# Shaping a nanobody against 6-carboxy-5,6,7,8-tetrahydropterin synthase

The starting design was a 117-residue nanobody modelled against 6-carboxy-5,6,7,8-tetrahydropterin synthase from Bdellovibrionota.

Target sequence: MSSLFRTKLLVHFDFEASHSLDTREAPHPHLWKTVLTFTGEPTKGRIIDFPTLESAVHSDLASLPNSYLNENADLLPEGRAFPTCETLGASMFTVVREKTVTRLRTENSTLTLLSVQVQLCEGAKVYGSAVVEPLSSTS

Starting nanobody: QVQLVESGGGLVQAGGSLRLSCAASGIIFTNFVLAWYRQDPGKQRALVARIFRNGKTVYDDSVKGRFTISRDNAKNTVHLQMNSLKPEDTAVYYCNAFDVKEMKHYWGQGTQVTVSS

Predicted structure:
Amino acid sequence: MSSLFRTKLLVHFDFEASHSLDTREAPHPHLWKTVLTFTGEPTKGRIIDFPTLESAVHSDLASLPNSYLNENADLLPEGRAFPTCETLGASMFTVVREKTVTRLRTENSTLTLLSVQVQLCEGAKVYGSAVVEPLSSTS
Amino acid sequence: QVQLVESGGGLVQAGGSLRLSCAASGIIFTNFVLAWYRQDPGKQRALVARIFRNGKTVYDDSVKGRFTISRDNAKNTVHLQMNSLKPEDTAVYYCNAFDVKEMKHYWGQGTQVTVSS
């Protein structure tokens, strides 16, 4: 065992972007506060260089800031059409797992994305919040 | 300074056609999601049609198959081709441009469409 504790790394990715909740609604901006939670087996006291992880997450999600989320084909689940905390969280999970985790597993093969939390904010007020995690994960 | 100027409204017989145009100055439409809205007296503006930056379109159910929105980014224009017009289509029509990067809406002054029996 490489550690007596289970360790999680939290990457914060906050951004402003616009969305519409149905086809009739005009686009409107929000602050989206998100947290991506990772784990893995530490080596020499760390799972991965945190600035490397943070930079990779931000790079792979670079299409989200200052965008109209409804236009983003990679974000829109088939048959749902609208960016919500739930759907954005699921899309972010998929992108980061497929790009960021896959790439960074060359540095730590046990690196794993556990969850994505998404909050829809206006100033300090949270108007919606969801946590997205897989139904079953392979260990 | 961004300005949107609508044209092409007027009086038309039921069954007729109109083409609304909206010309913009002070912007390049490539960063804009464009739309036409209508306003009936005493009501909020309602979406008629939207065209995304990638050219995809969305229509209110009441106009599907009769109206077509299009954009010409080179000329900084957006159009609404209105066919098979009905008296129910009578309203003030507004051009809308949404700047995706700056997250700001711009509106025209509106153009009256009146469809007579």

Numbering runs sequentially along each chain, without an antibody scheme. The nanobody sat across two stretches of target, much of them loop. Along the first, its Arg50 and His105 hydrogen-bonded to backbone, its Phe98 and Met103 covered strand residues, and its framework Leu47 and Asp60 met target Arg24. Along the second, its Val33, Phe52 and Val100 gathered around target Tyr68, while its Arg53 paired with target Glu71.

All structures and binding effects here are computed and would need confirming by experiment.

## 1. R50M/V58T/H105V

In CDR2, Arg50 had hydrogen-bonded to the backbone of target Thr23 and Glu25, and Val58 had rested on that threonine. In CDR3, His105 had lain against target Pro27, bonding to its backbone. The prediction was strongly unfavorable against the starting reference. No reliable pose emerged, plausibly because methionine and valine side chains cannot make those hydrogen bonds.

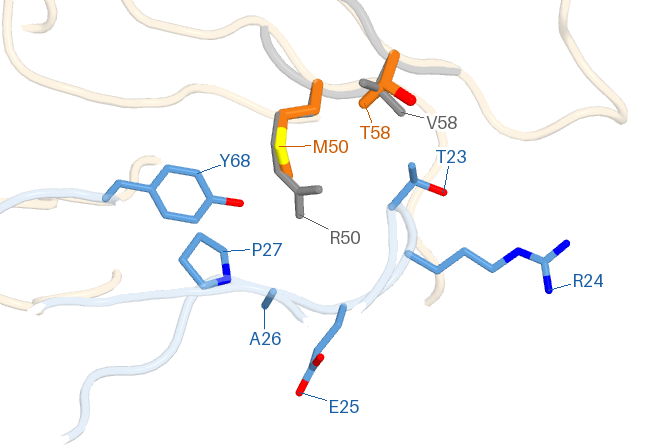
R50M/V58T overlaid on the reference pose near target Thr23 and Glu25, with old side chains gray, new ones orange and target residues blue. Throughout, dashed lines are the polar contacts of just the one model drawn; the discussion ignores those that don't recur across predictions.

## 2. K101S/H105W

Within CDR3, Lys101 had grazed target Asn66, and His105 had held target Pro27. These replacements probably impaired binding severely. The nanobody's placement became uncertain; tryptophan can donate a hydrogen bond, but may have been too bulky here.

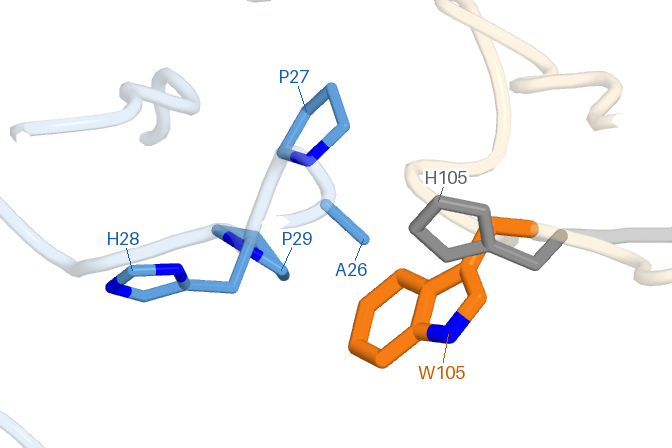
H105W beside target Ala26, Pro27, His28 and Pro29.

## 3. R50K/R53L/K101I

Alongside the binder's backbone-binding Arg50 and peripheral Lys101, this design changed CDR2's Arg53, the salt-bridge partner of target Glu71. Predicted binding was much weaker, with no convincing pose. Leucine cannot form a salt bridge, and lysine lacks arginine's planar array of donors, so either could have contributed.

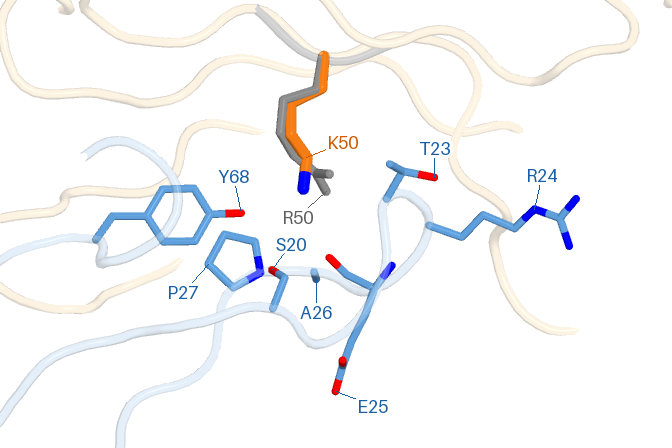
R50K overlaid on the reference pose near target Thr23, Glu25 and Tyr68.

## 4. F32A/N54K/V58I

Neither Phe32 in CDR1 nor Asn54 in CDR2 had touched the target consistently, whereas Val58 had met target Thr23. Together, the replacements were predicted to be detrimental. The pose was unresolved, and the old contacts offered little explanation, though Phe32 might have supported its own loop.

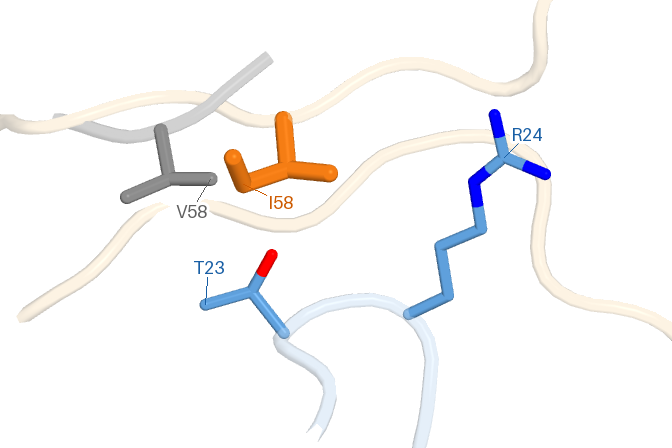
V58I beside target Thr23 and Arg24.

## 5. V58I/K101P

The binder's Val58 had leaned on target Thr23, and its Lys101 had brushed target Asn66. Against the reference, the computed outcome was a gain, and both replacements were carried forward.

Ile58 and Pro101 kept the same partners, so contacts did not explain it. Proline may have stiffened CDR3, or isoleucine filled space better. V58I had also appeared in the previous design, a reminder that an outcome belongs to the whole combination.

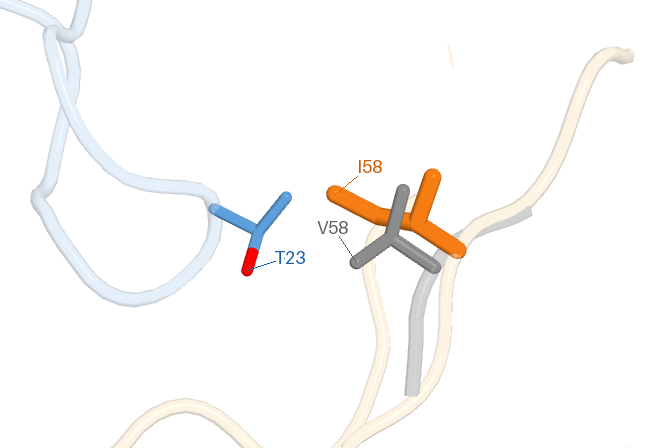
V58I beside target Thr23.

## 6. V100N/M103H

In CDR3, Val100 had contacted target Ser67 and Tyr68, while Met103 had stretched across target Glu16, Ala17, Pro29 and Asn66. Modelling suggested far poorer binding than the new reference. No dependable pose remained, perhaps because polar side chains are costly to bury where hydrophobic ones had fitted.

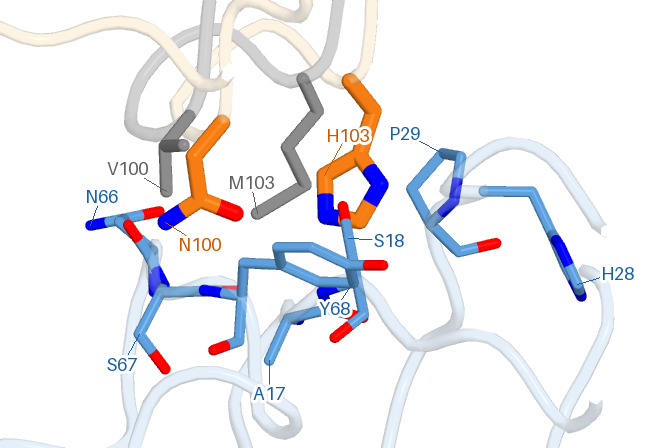
V100N/M103H overlaid on the reference pose near target Pro29, Asn66, Ser67 and Tyr68.

## 7. I58T/F98M/H105R

The binder's Ile58 had touched target Thr23, its CDR3 Phe98 had covered target Ser18 and Pro27, and its His105 had bonded to that proline. The combination was computed to be highly unfavorable. The interface could not be placed, possibly because two flexible chains had replaced the rings around the proline.

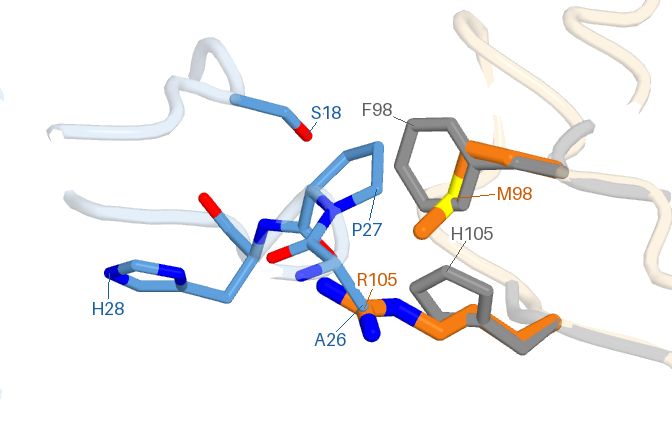
F98M/H105R overlaid on the reference pose near target Ser18 and Pro27.

## 8. R50W/F52N

In CDR2, Arg50 had bonded to the target backbone, and Phe52 had lain against target Tyr68 and Glu71. This pair probably harmed binding greatly. Without a trustworthy pose, crowding from tryptophan and lost aromatic packing at position 52 were both candidate causes.

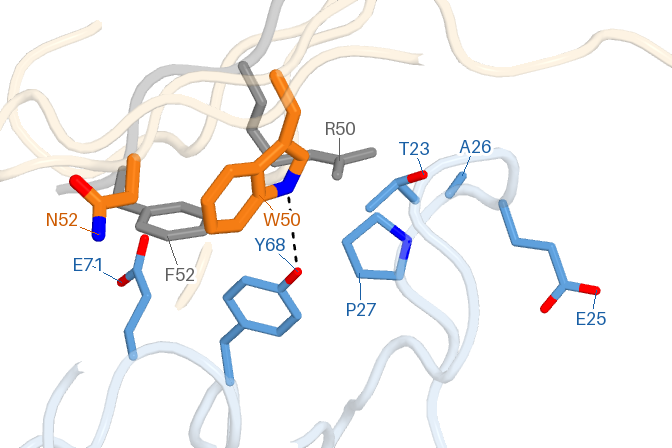
R50W/F52N near target Thr23, Glu25, Tyr68 and Glu71.

## 9. V33H/I58Q/F98Q

CDR1's Val33 had met target Tyr68, the binder's Ile58 target Thr23, and its Phe98 target Ser18 and Pro27. Binding afterwards was expected to be far weaker. No clear pose formed; making these hydrophobic positions polar likely undermined packing on both target stretches.

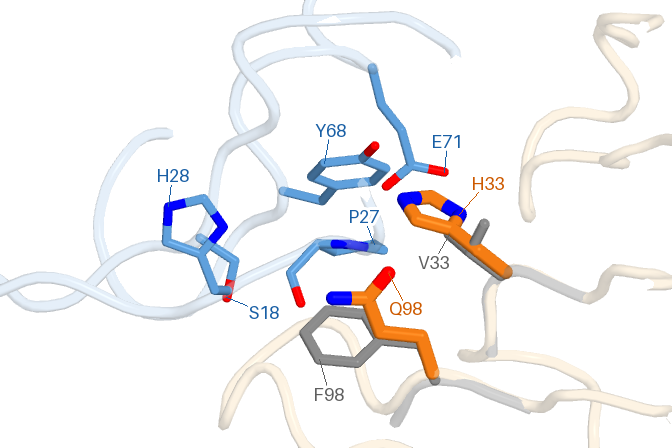
V33H/F98Q overlaid on the reference pose near target Ser18, Pro27 and Tyr68.

## 10. V33L/R53K/F98W

These replacements kept the chemical class of the binder residues facing target Tyr68, Glu71 and the Ser18–Pro27 patch, respectively. They were predicted to be very detrimental, leaving the pose uncertain. Shape may have mattered as well as chemistry, since leucine and tryptophan add bulk and lysine alters salt-bridge geometry.

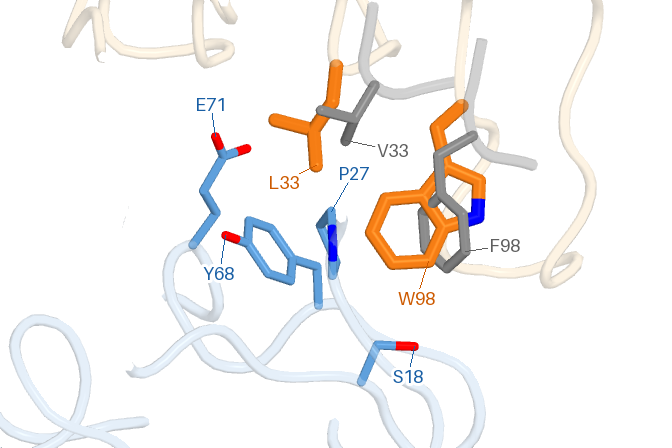
V33L/F98W near target Ser18, Pro27, Tyr68 and Glu71.

## 11. I58V/K104E/H105N

The binder's Ile58 had rested on target Thr23. In CDR3, Lys104 had lacked a regular partner, while His105 had both covered and bonded to target Pro27. The modelled outcome was a gain, making this the reference.

Asn105 kept the backbone hydrogen bond without the packing, and neither Val58 nor Glu104 made lasting contact. Framework Tyr37 now lay against target Glu25 and bonded to its backbone. The binder's Arg50 traded its bond to target Thr23 for contact with target Tyr68, and its Arg53 lost packing against target Glu71. A smaller donor at 105 may have let the interface resettle, though no replacement was tested alone.

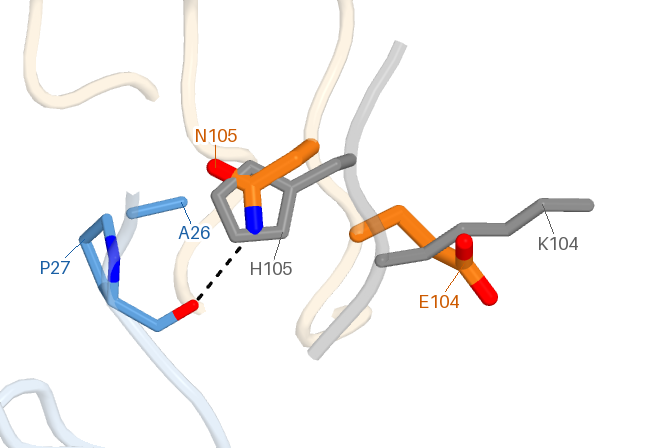
K104E/H105N near target Ala26 and Pro27.

## 12. R50L/F52N

In this reference, the binder's Arg50 and Phe52 had shared target Tyr68, with Phe52 also reaching target Asn70 and Glu71. The calculation suggested much poorer binding.

Leu50 only skimmed the tyrosine, and Asn52 retained just the glutamate. The binder's Phe98 also left the tyrosine, although its Tyr37 gained target Ala26. Dismantling the cluster around target Tyr68 was the likely cost.

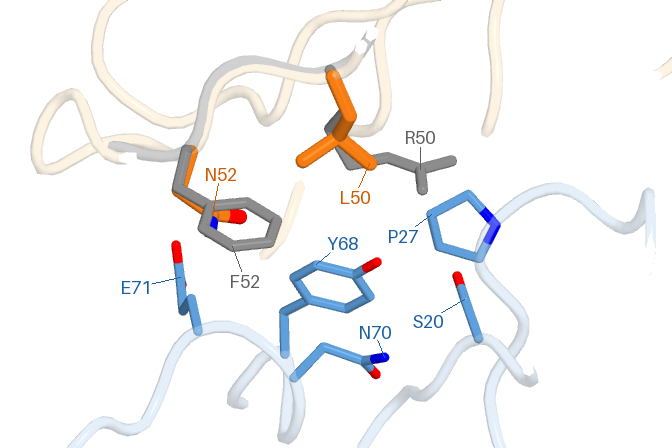
R50L/F52N near target Tyr68, Asn70 and Glu71.

## 13. N54K/T57P/M103F

In CDR2, Asn54 had scarcely reached target Glu71, and Thr57 had no consistent partner. CDR3's Met103 had spanned target Glu16, Ala17, Pro29 and Asn66. The prediction was favorable, and all three replacements entered the reference.

Phe103 kept methionine's partners and added target Ser18, while the binder's Arg50 gained target Pro27. Lys54 and Pro57 made no persistent contact. Broader coverage by the ring was the most visible explanation, but an effect on CDR2's shape remained possible.

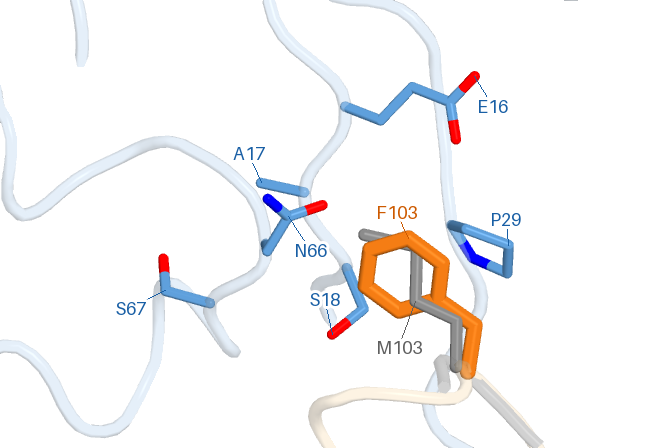
M103F among target Glu16, Ala17, Ser18, Pro29 and Asn66.

## 14. R50E/K56I/N105D

The binder's Arg50 had bridged target Pro27 and Tyr68, its CDR2 Lys56 had grazed target Glu78, and its Asn105 had bonded to the proline's backbone. These replacements probably weakened binding drastically, and no credible pose resulted. Aspartate cannot normally donate to a backbone carbonyl, and the added negative charge may have suited this glutamate-bearing surface poorly.

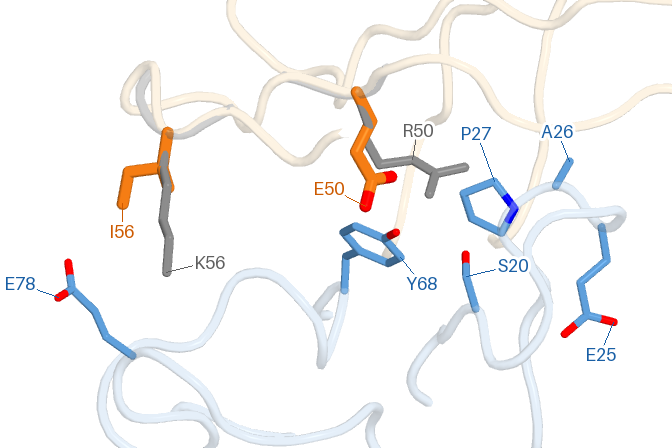
R50E/K56I overlaid on the reference pose near target Glu25, Pro27, Tyr68 and Glu78.

## 15. R50Y/F98W/F103L

The binder's Arg50 and Phe98 had both contacted target Pro27 and Tyr68, while its Phe103 had covered the patch around target Ala17 and Pro29. Modelled binding was far weaker, with no settled arrangement. Bulky rings may have crowded the shared site, while leucine offered less surface at 103.

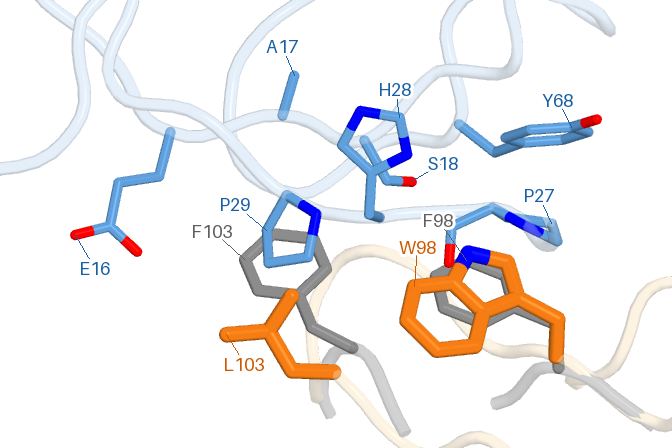
F98W/F103L overlaid on the reference pose near target Ser18, Pro27, Pro29 and Tyr68.

## 16. F52L/P101N/F103I

The binder's Phe52 had covered target Tyr68, Asn70 and Glu71, and its Pro101 had brushed target Asn66. Its Phe103 had spanned target Glu16 through Ser18, Pro29 and Asn66. The set was predicted to be strongly detrimental.

Leu52 held only target Glu71, Ile103 held only target Pro29, and Asn101 had no stable partner. Hydrophobicity alone seemed insufficient, as the branched chains lacked the rings' reach.

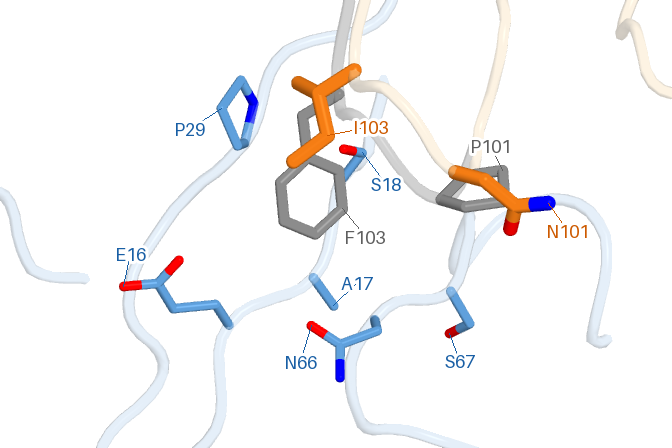
P101N/F103I near target Glu16, Ser18, Pro29 and Asn66.

## 17. R50M/F52P/V100T

The binder's Arg50, Phe52 and Val100 had all pressed against target Tyr68, among other neighbours. Relative to the reference, the computed outcome was a large loss. No pose was well defined. Proline removed an aromatic ring and may have distorted CDR2, while threonine put a hydroxyl at a formerly hydrophobic contact.

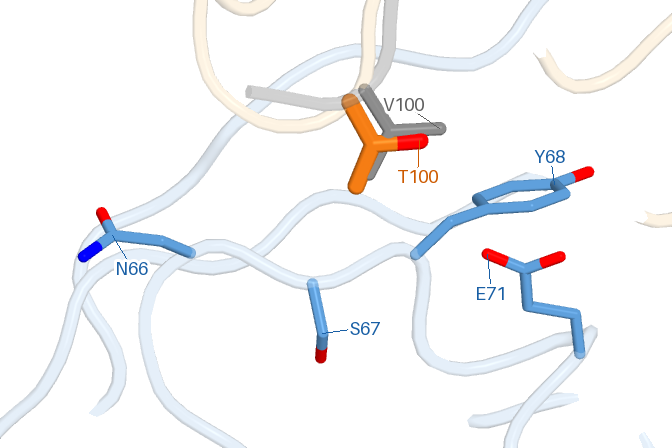
V100T near target Asn66, Ser67, Tyr68 and Glu71.

## What the target wants from a binder

Design 13 was the best overall, with a confidently modelled interface and far better predicted binding than the start. It carried N54K/T57P/K101P/M103F/K104E/H105N, position 58 having returned to valine.

Final nanobody: QVQLVESGGGLVQAGGSLRLSCAASGIIFTNFVLAWYRQDPGKQRALVARIFRKGKPVYDDSVKGRFTISRDNAKNTVHLQMNSLKPEDTAVYYCNAFDVPEFENYWGQGTQVTVSS

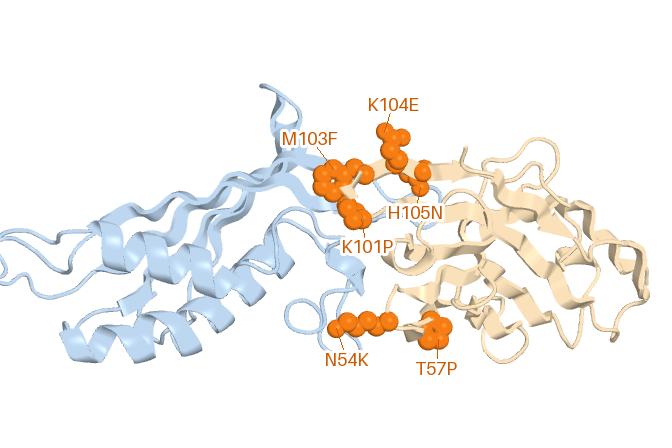
The final complex, with the target pale blue, the binder pale orange and side chains that differ from the start as orange spheres.

Because replacements always came in groups, preferences at single positions are inferences. The predictions favored enclosing target Tyr68 with compact valines at binder positions 33 and 100, phenylalanines at 52 and 98, and arginine at 50. The binder's Arg50 and Phe98 also reached target Pro27, tying the two stretches together. At binder position 103, phenylalanine covered the strand patch most broadly, with methionine also accommodated.

Around that core, the predictions favored Arg53 for pairing with target Glu71, Tyr37 for the backbone of target Glu25, and a small neutral donor, Asn105, for the backbone of target Pro27. Framework Leu47 and Trp107 completed the footprint on target Thr23 and Ala26. There was more freedom at binder positions 54, 57, 101 and 104, which made little or no contact.

The predictions disfavored combinations that replaced the binder's Arg50 or Arg53, removed its interface phenylalanines, made its hydrophobic contacts polar, enlarged positions 33 or 98, or put bulk, charge or a side chain without a donor at 105.